# Redesigning a minibinder for a Roadblock/LAMTOR2 protein

The target is a Roadblock/LAMTOR2 domain-containing protein from a Candidatus Lokiarchaeota archaeon.

Target sequence: MSTARLTEILKQLIGNGFKAGIFALKDGLPIASQNNKNVNDKMVAAMAAMLADTAERAKADLDLSNMESIKIVYEDACILCRNINVAEGGNSYLLAVLVDKPDSDEVEKYHAQLMDWAVDNGRPILQKLSAL

Starting binder, 94 residues: SENVTPEEEKELIKVAIKLIKDLIKEGKKNGGITKEEARKAIEKALSESKYPRVLLVFSIKATIKFYRQARRNGDQLAIEILIPVYAVLLEIAD

Predicted structure:
């Protein structure tokens, strides 16, 4: 049920121009993932693992607080990553997506709104999983 | 949320660790594991336990621990086995 609800959030992202998306533990362990036909689930899991490693390495090496977001801009695509905190003392999670590079500011803003929507809808579900 | 003694808790942690270790070992022997195969093994272990909900929680925790270890060691096959194992544990817990 909870992982199915996270999967539905990701499916809606795919339907709105995202190529792939994943909810994972902050360590990169996948909880739910979705991708279109051009990306496979191993690639999505690898994306989550790399983002998790990068965030933790930078945090440790530079003595930073928790990562809030990562954005990587390629010539033709973007990777967007958001940290998701649940209740105090709970686990941290991440949402990571691969999306085509926006061709306008309006599309970029739309992508950010979809990320906000996915984080806000995902957080209560992840809170339930964290209580396990 | 069950009333488990400290000795029962220690034993359940050992059972959870062994379950996940055995799943990794079997998956490595077979070149991977499907969710169906993982589910059968996990459900069998839970059915044999006096405290199946507690064993489930410890199995989730053990899976995360082994995933972290596999990542540190570069053990890609273990990582690929643990992903479906974790998915099944979450589905059962849900």
């Amino acid at each position: 049920m909870s992982t199915a609800r996270l999967t539905e959030i990701l499916k809606q992202l795919i339907g709105n121009g995202f190529k792939a998306g994943i909810f994972a533990l902050k360590d990169g362990l996948p909880i739910a993932s979705q991708n279109n036909k051009n990306v496979n689930d191993k690639m999505v899991a690898a994306m989550a693992a790399m983002l998790a490693d990068t965030a933790e390495r930078a945090k440790a090496d530079l003595d930073l607080s928790n990562m809030e977001s990562i954005k990587i801009v390629y010539e033709d695509a973007c990777i967007l990553c958001r940290n998701i905190n649940v209740a105090e003392g709970g686990n941290s999670y991440l949402l990571a997506v691969l999306v085509d590079k926006p061709d306008s500011d309006e599309v970029e803003k739309y992508h950010a709104q979809l990320m906000d929507w996915a984080v806000d809808n995902g957080r209560p579900i992840l809170q339930k999983l964290s209580a396990l | 949320s069950e009333n488990v003694t400290p000795e029962e808790e220690k034993e359940l942690i050992k059972v959870a660790i062994k379950l996940i270790k055995d799943l990794i070992k079997e998956g490595k022997k077979n070149g991977g594991i499907t969710k169906e195969e993982a589910r059968k093994a996990i459900e069998k272990a839970l059915s044999e336990s006096k405290y199946p909900r507690v064993l489930l929680v410890f199995s989730i925790k053990a899976t995360i621990k082994f995933y972290r270890q596999a990542r540190r060691n570069g053990d890609q096959l273990a990582i690929e086995i643990l992903i479906p194992v974790y998915a099944v544990l979450l589905e059962i817990a849900d």

The target's site includes a loop from Asp27 to Pro30, hydrophobic Leu25 and Ile31, helical Ala49 and Asp53, and both chain ends. The binder meets it with its third and fourth helices and its last residue. All structures and outcomes here are computed, not measured.

## I64L and R68W

Q: Do I64L and R68W make this binder stickier?

A: No, it is predicted to be far less sticky. In the third helix, Ile64 packs against target Leu25, and Arg68 forms a salt bridge with target Asp27. Tryptophan cannot pair charges, but with no reliable pose, either change could be responsible.

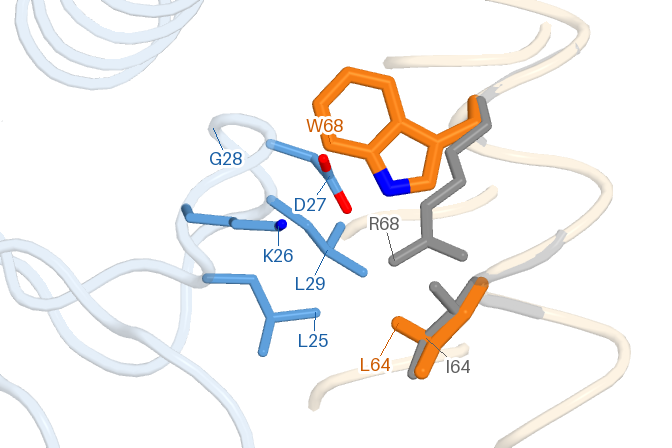
R68W and I64L overlaid on the earlier pose near target Leu25 and Asp27, with old side chains gray, new ones orange and target residues blue. The close-ups each come from a single predicted structure, whose polar contacts are dashed; some don't hold up in repeat predictions, and the text doesn't count them.

## I64F, Y67Q and R71L

Q: True or false: the I64F, Y67Q, R71L variant binds less tightly than the working design.

A: True, far less tightly by prediction. Third-helix Tyr67 lies against target residues 27–29, hydrogen-bonding to their backbone. Arg71 bonds to the backbone of target Asp27 and Ala49 and pairs with Asp53. Losing both may explain why no dependable pose emerges.

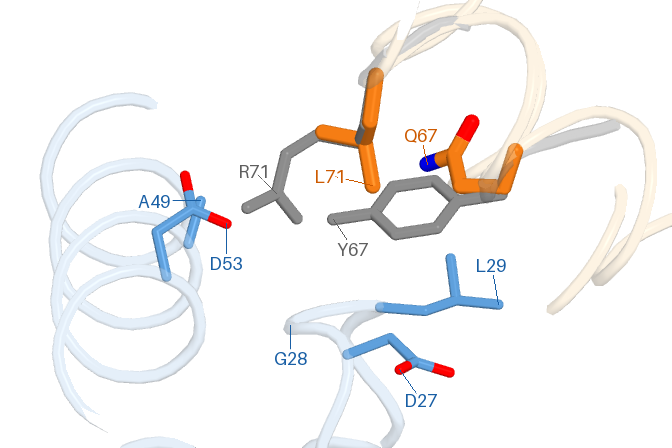
Y67Q and R71L overlaid on the earlier pose near target Asp27, Leu29 and Asp53.

## Y67L and I83K

Q: Are Y67L and I83K an upgrade for binding?

A: No, a large predicted downgrade, with no trustworthy pose. Leucine lacks Tyr67's hydrogen-bonding hydroxyl, while lysine puts a charge where fourth-helix Ile83 packs against target Pro30.

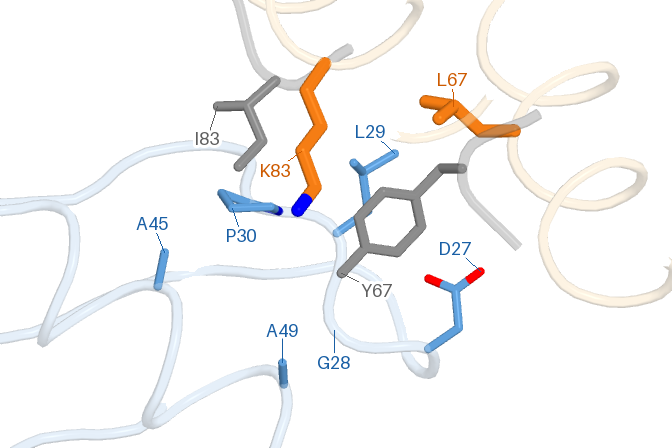
Y67L and I83K near target Leu29 and Pro30.

## R71Y, I83L and D94G

Q: Might the R71Y, I83L, D94G variant be expected to bind more poorly?

A: Yes, poorer binding is expected, in a different pose. Tyr71 trades arginine's contacts for target Pro30, Ile31 and Ser33, and Leu83 moves from Pro30 to target Leu25 and Leu129. Terminal Gly94 loses aspartate's hydrogen bonds to target Met1 and Ser2.

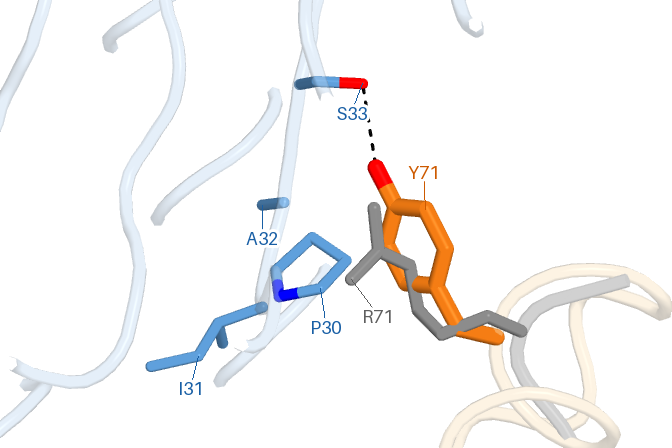
R71Y near target Pro30, Ile31 and Ser33, with the old binder overlaid on the new pose.

## Y67M and E80R

Q: Do Y67M and E80R make the binder stickier?

A: No, the model makes it much less sticky and cannot place it confidently. Methionine lacks Tyr67's ring and hydroxyl, and arginine reverses the charge of fourth-helix Glu80, which pairs with target Lys42.

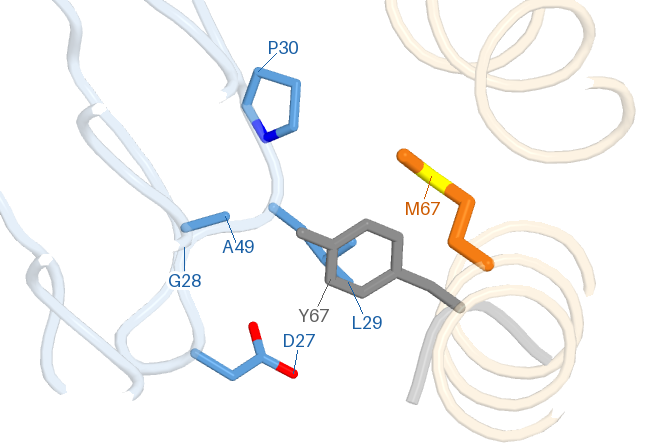
Y67M near target Asp27 through Pro30.

## Y67V, L90E and A93M

Q: True or false: the Y67V, L90E, A93M variant binds less tightly.

A: True, predicted binding falls sharply and the pose is uncertain. Valine probably cannot match Tyr67's reach. In the fourth helix, glutamate brings charge where Leu90 packs against target Thr3 and Ile31, and methionine enlarges Ala93 beside target Leu132.

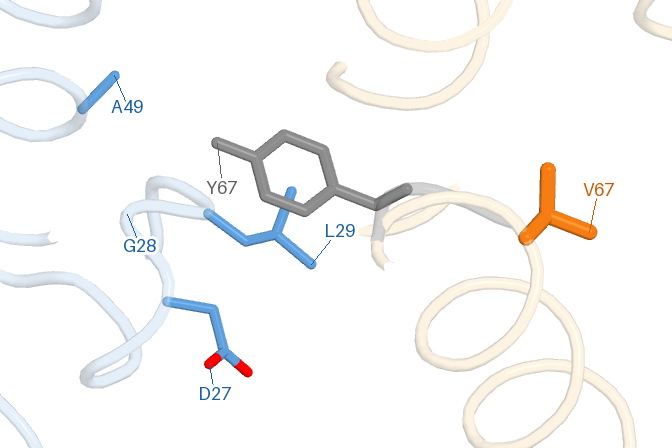
Y67V overlaid on the earlier pose near target Asp27 through Leu29.

## R71T, E80R and Y86A

Q: Are R71T, E80R and Y86A an upgrade?

A: No, a steep computed downgrade, without a reliable pose. The changes remove the charge pairings with target Asp53 and Lys42, plus the fourth-helix ring resting on target Leu29.

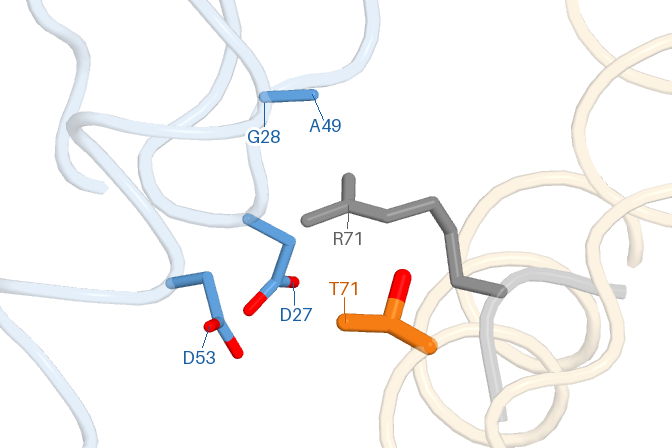
R71T near target Asp27, Ala49 and Asp53.

## E80D and A93L

Q: Might the E80D, A93L variant be expected to bind more poorly?

A: No, it should bind better, and it becomes the working design. Shorter Asp80 loses the salt bridge to target Lys42, which therefore seems dispensable. Leu93 keeps alanine's contact with target Leu132, plausibly burying more hydrophobic surface, and binder Tyr86 gains target Pro30 and Ile31. Neither change is tested alone.

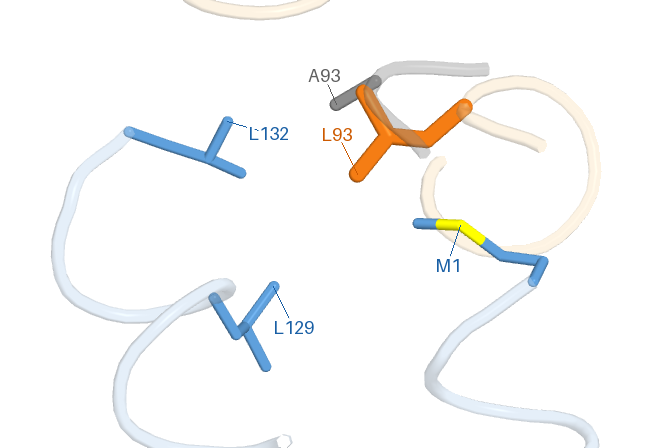
A93L near target Met1, Leu129 and Leu132.

## R68Y, L90F and D94F

Q: Do R68Y, L90F and D94F make the binder stickier?

A: No, far less sticky in the model, with no clear pose. Arg68's pairing with target Asp27 is removed, and bulky rings may fit poorly where Leu90 and Asp94 meet target Thr3, Ile31 and Met1.

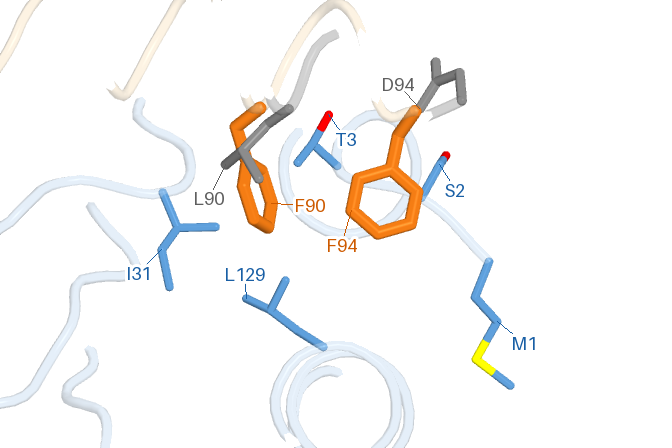
D94F and L90F near target Met1, Thr3 and Ile31.

## K61R and L90S

Q: True or false: the K61R, L90S variant binds less tightly.

A: True, much less tightly as modelled. Third-helix position 61 only grazes target Leu132 either way. Small, polar Ser90 loses target Ile31 and merely brushes Thr3, making it the likelier cause. Binder Val57 also loses target Leu132, and Tyr86 loses target Pro30.

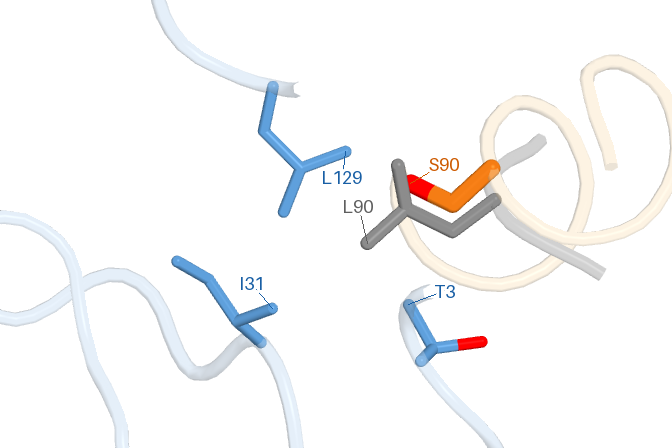
L90S near target Thr3, Ile31 and Leu129.

## Y67P and D94E

Q: Are Y67P and D94E an upgrade?

A: No, a major predicted downgrade, leaving the pose unresolved. Proline removes Tyr67's hold on the target loop and may distort the helix. Glutamate lengthens the acid beside target Met1.

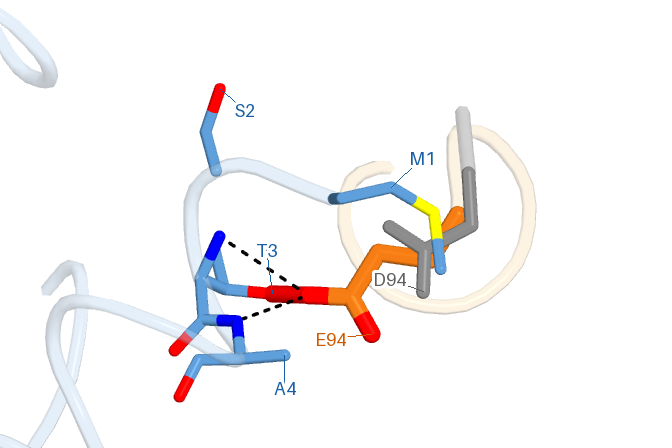
D94E near target Met1 through Ala4.

## I64N and L93A

Q: Might the I64N, L93A variant be expected to bind more poorly?

A: Yes, far poorer binding is expected. Polar Asn64 only skims target Leu25, where isoleucine packs, while Ala93 still meets target Leu132. Binder Arg68 loses its salt bridge, and Tyr86 loses target Pro30 and Ile31. Reduced hydrophobic packing plausibly loosens the interface.

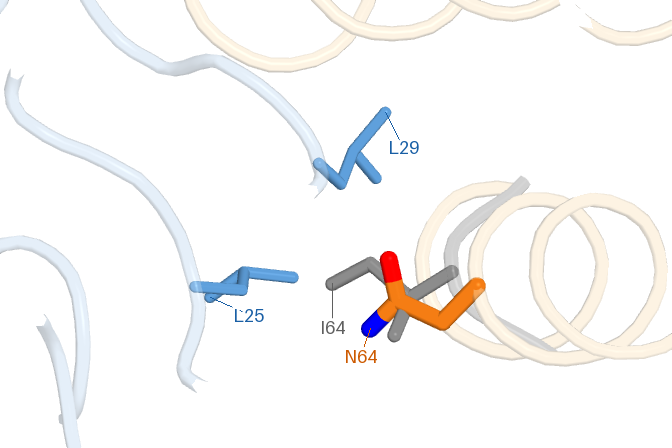
I64N near target Leu25 and Leu29.

## I60M, Q69E and R72K

Q: Do I60M, Q69E and R72K make the binder stickier?

A: Yes, it is predicted to be stickier, and all three third-helix changes carry forward. Met60 brushes target Leu129 as well as Leu132, while positions 69 and 72 make no lasting contact before or after. Binder Leu90 gains target Leu129, but Tyr86 loses target Pro30 and Ile31. These contacts do not clearly explain the gain.

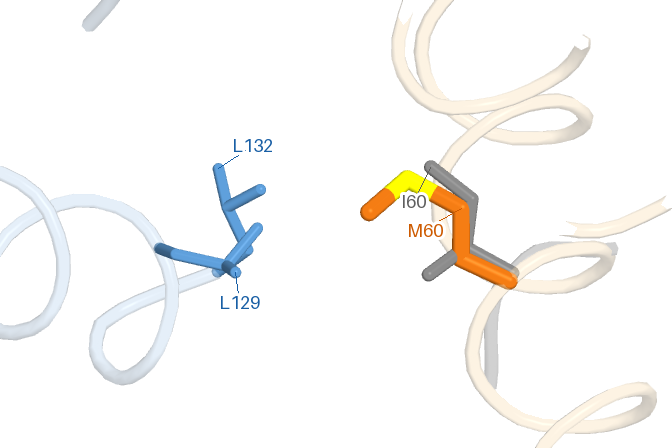
I60M near target Leu129 and Leu132.

## E37Q, R53K and R68Q

Q: True or false: the E37Q, R53K, R68Q variant binds less tightly.

A: False; predicted binding is roughly equal, and the working design stays. Second-helix position 37 remains out of contact, and third-helix position 53 loses a faint touch on target Leu132. Gln68 replaces the salt bridge to target Asp27 with a hydrogen bond, suggesting a neutral donor can suffice.

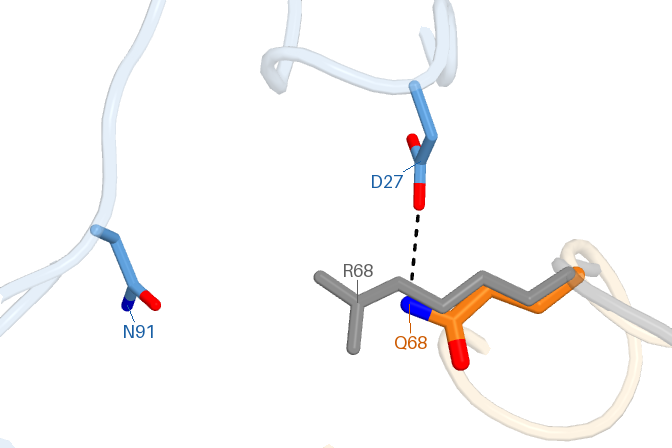
R68Q near target Asp27 and Asn91.

## Y67R, R71E and L93F

Q: Are Y67R, R71E and L93F an upgrade?

A: No, a severe modelled downgrade, with no convincing pose. Tyr67's ring leaves the target loop, and Glu71 could repel target Asp53. Phenylalanine adds bulk where Leu93 meets target Met1 and Leu132.

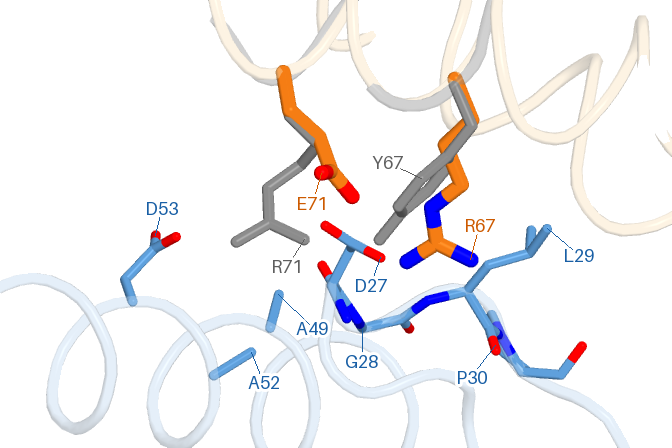
Y67R and R71E overlaid on the earlier pose near target Asp27, Leu29 and Asp53.

## K61F, Y67E and R68Y

Q: Might the K61F, Y67E, R68Y variant be expected to bind more poorly?

A: Yes, much poorer binding is expected, and placement is uncertain. Lys61 only grazes target Leu132, so the likelier trouble lies beside target Asp27, where the binder loses Tyr67 and Arg68 and gains a negative charge.

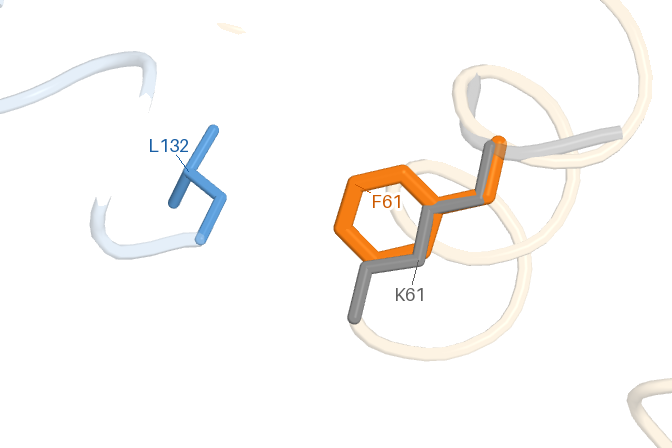
K61F overlaid on the earlier pose near target Leu132.

## R71V, L82Q and L93R

Q: Do R71V, L82Q and L93R make the binder stickier?

A: No, far less sticky by computation, without a dependable pose. Valine cannot reproduce Arg71's polar bonds, and Arg93 brings charge toward hydrophobic target Met1 and Leu132. Glutamine replaces fourth-helix Leu82, which only brushes target Leu29.

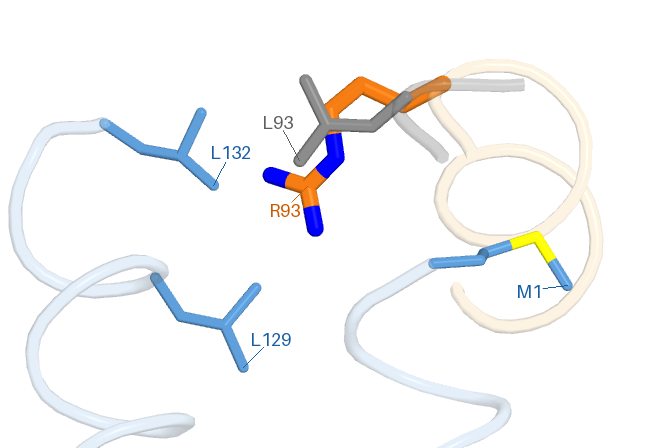
L93R near target Met1, Leu129 and Leu132.

## M60Y, I64V and D94N

Q: True or false: the M60Y, I64V, D94N variant binds less tightly.

A: True, far less tightly by prediction. Yet Tyr60 makes fuller contact with target Leu129 and Leu132, Val64 keeps target Leu25, and Tyr86 regains target Pro30 and Ile31. Asn94 loses aspartate's charge and its contact with target Ser2 but still hydrogen-bonds to Thr3. The contacts leave so large a drop unexplained.

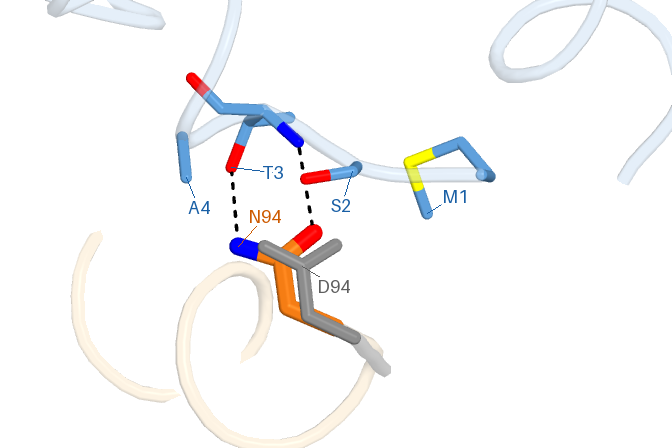
D94N near target Met1 through Ala4.

## What this target wants

The best design combines E80D and A93L with I60M, Q69E and R72K. It has a confidently modelled interface and is predicted to bind far better than the start.

Final sequence: SENVTPEEEKELIKVAIKLIKDLIKEGKKNGGITKEEARKAIEKALSESKYPRVLLVFSMKATIKFYREARKNGDQLAIDILIPVYAVLLEILD

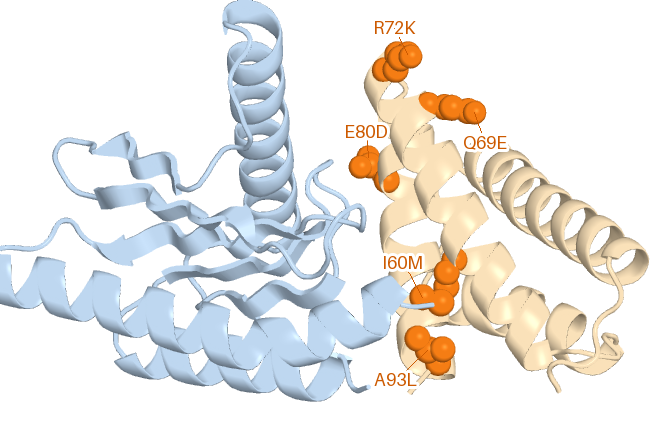
The final complex, with the target pale blue, the binder pale orange and side chains that differ from the start as orange spheres.

Every variant changes several residues, so single-position lessons are inferences. The predictions favor binder Tyr67 against the target's 27–29 loop and Arg71 bridging target backbone and Asp53; every variant replacing either fares worse. Position 68 appears to suit arginine or glutamine, hydrogen-bond donors for target Asp27.

Around these, the predictions favor hydrophobic packing: Ile64 on target Leu25, Ile83 on Pro30, Tyr86 on Leu29, Leu90 on Thr3, Ile31 and Leu129, and Val57 and Leu93 on Leu132. Asp94 is favored at the target's N-terminus, while the salt bridge to target Lys42 looks optional. The modelled results argue against polar or charged side chains at binder positions 64, 83, 90 and 93, and against aromatic rings at 64, 68, 90, 93 and 94.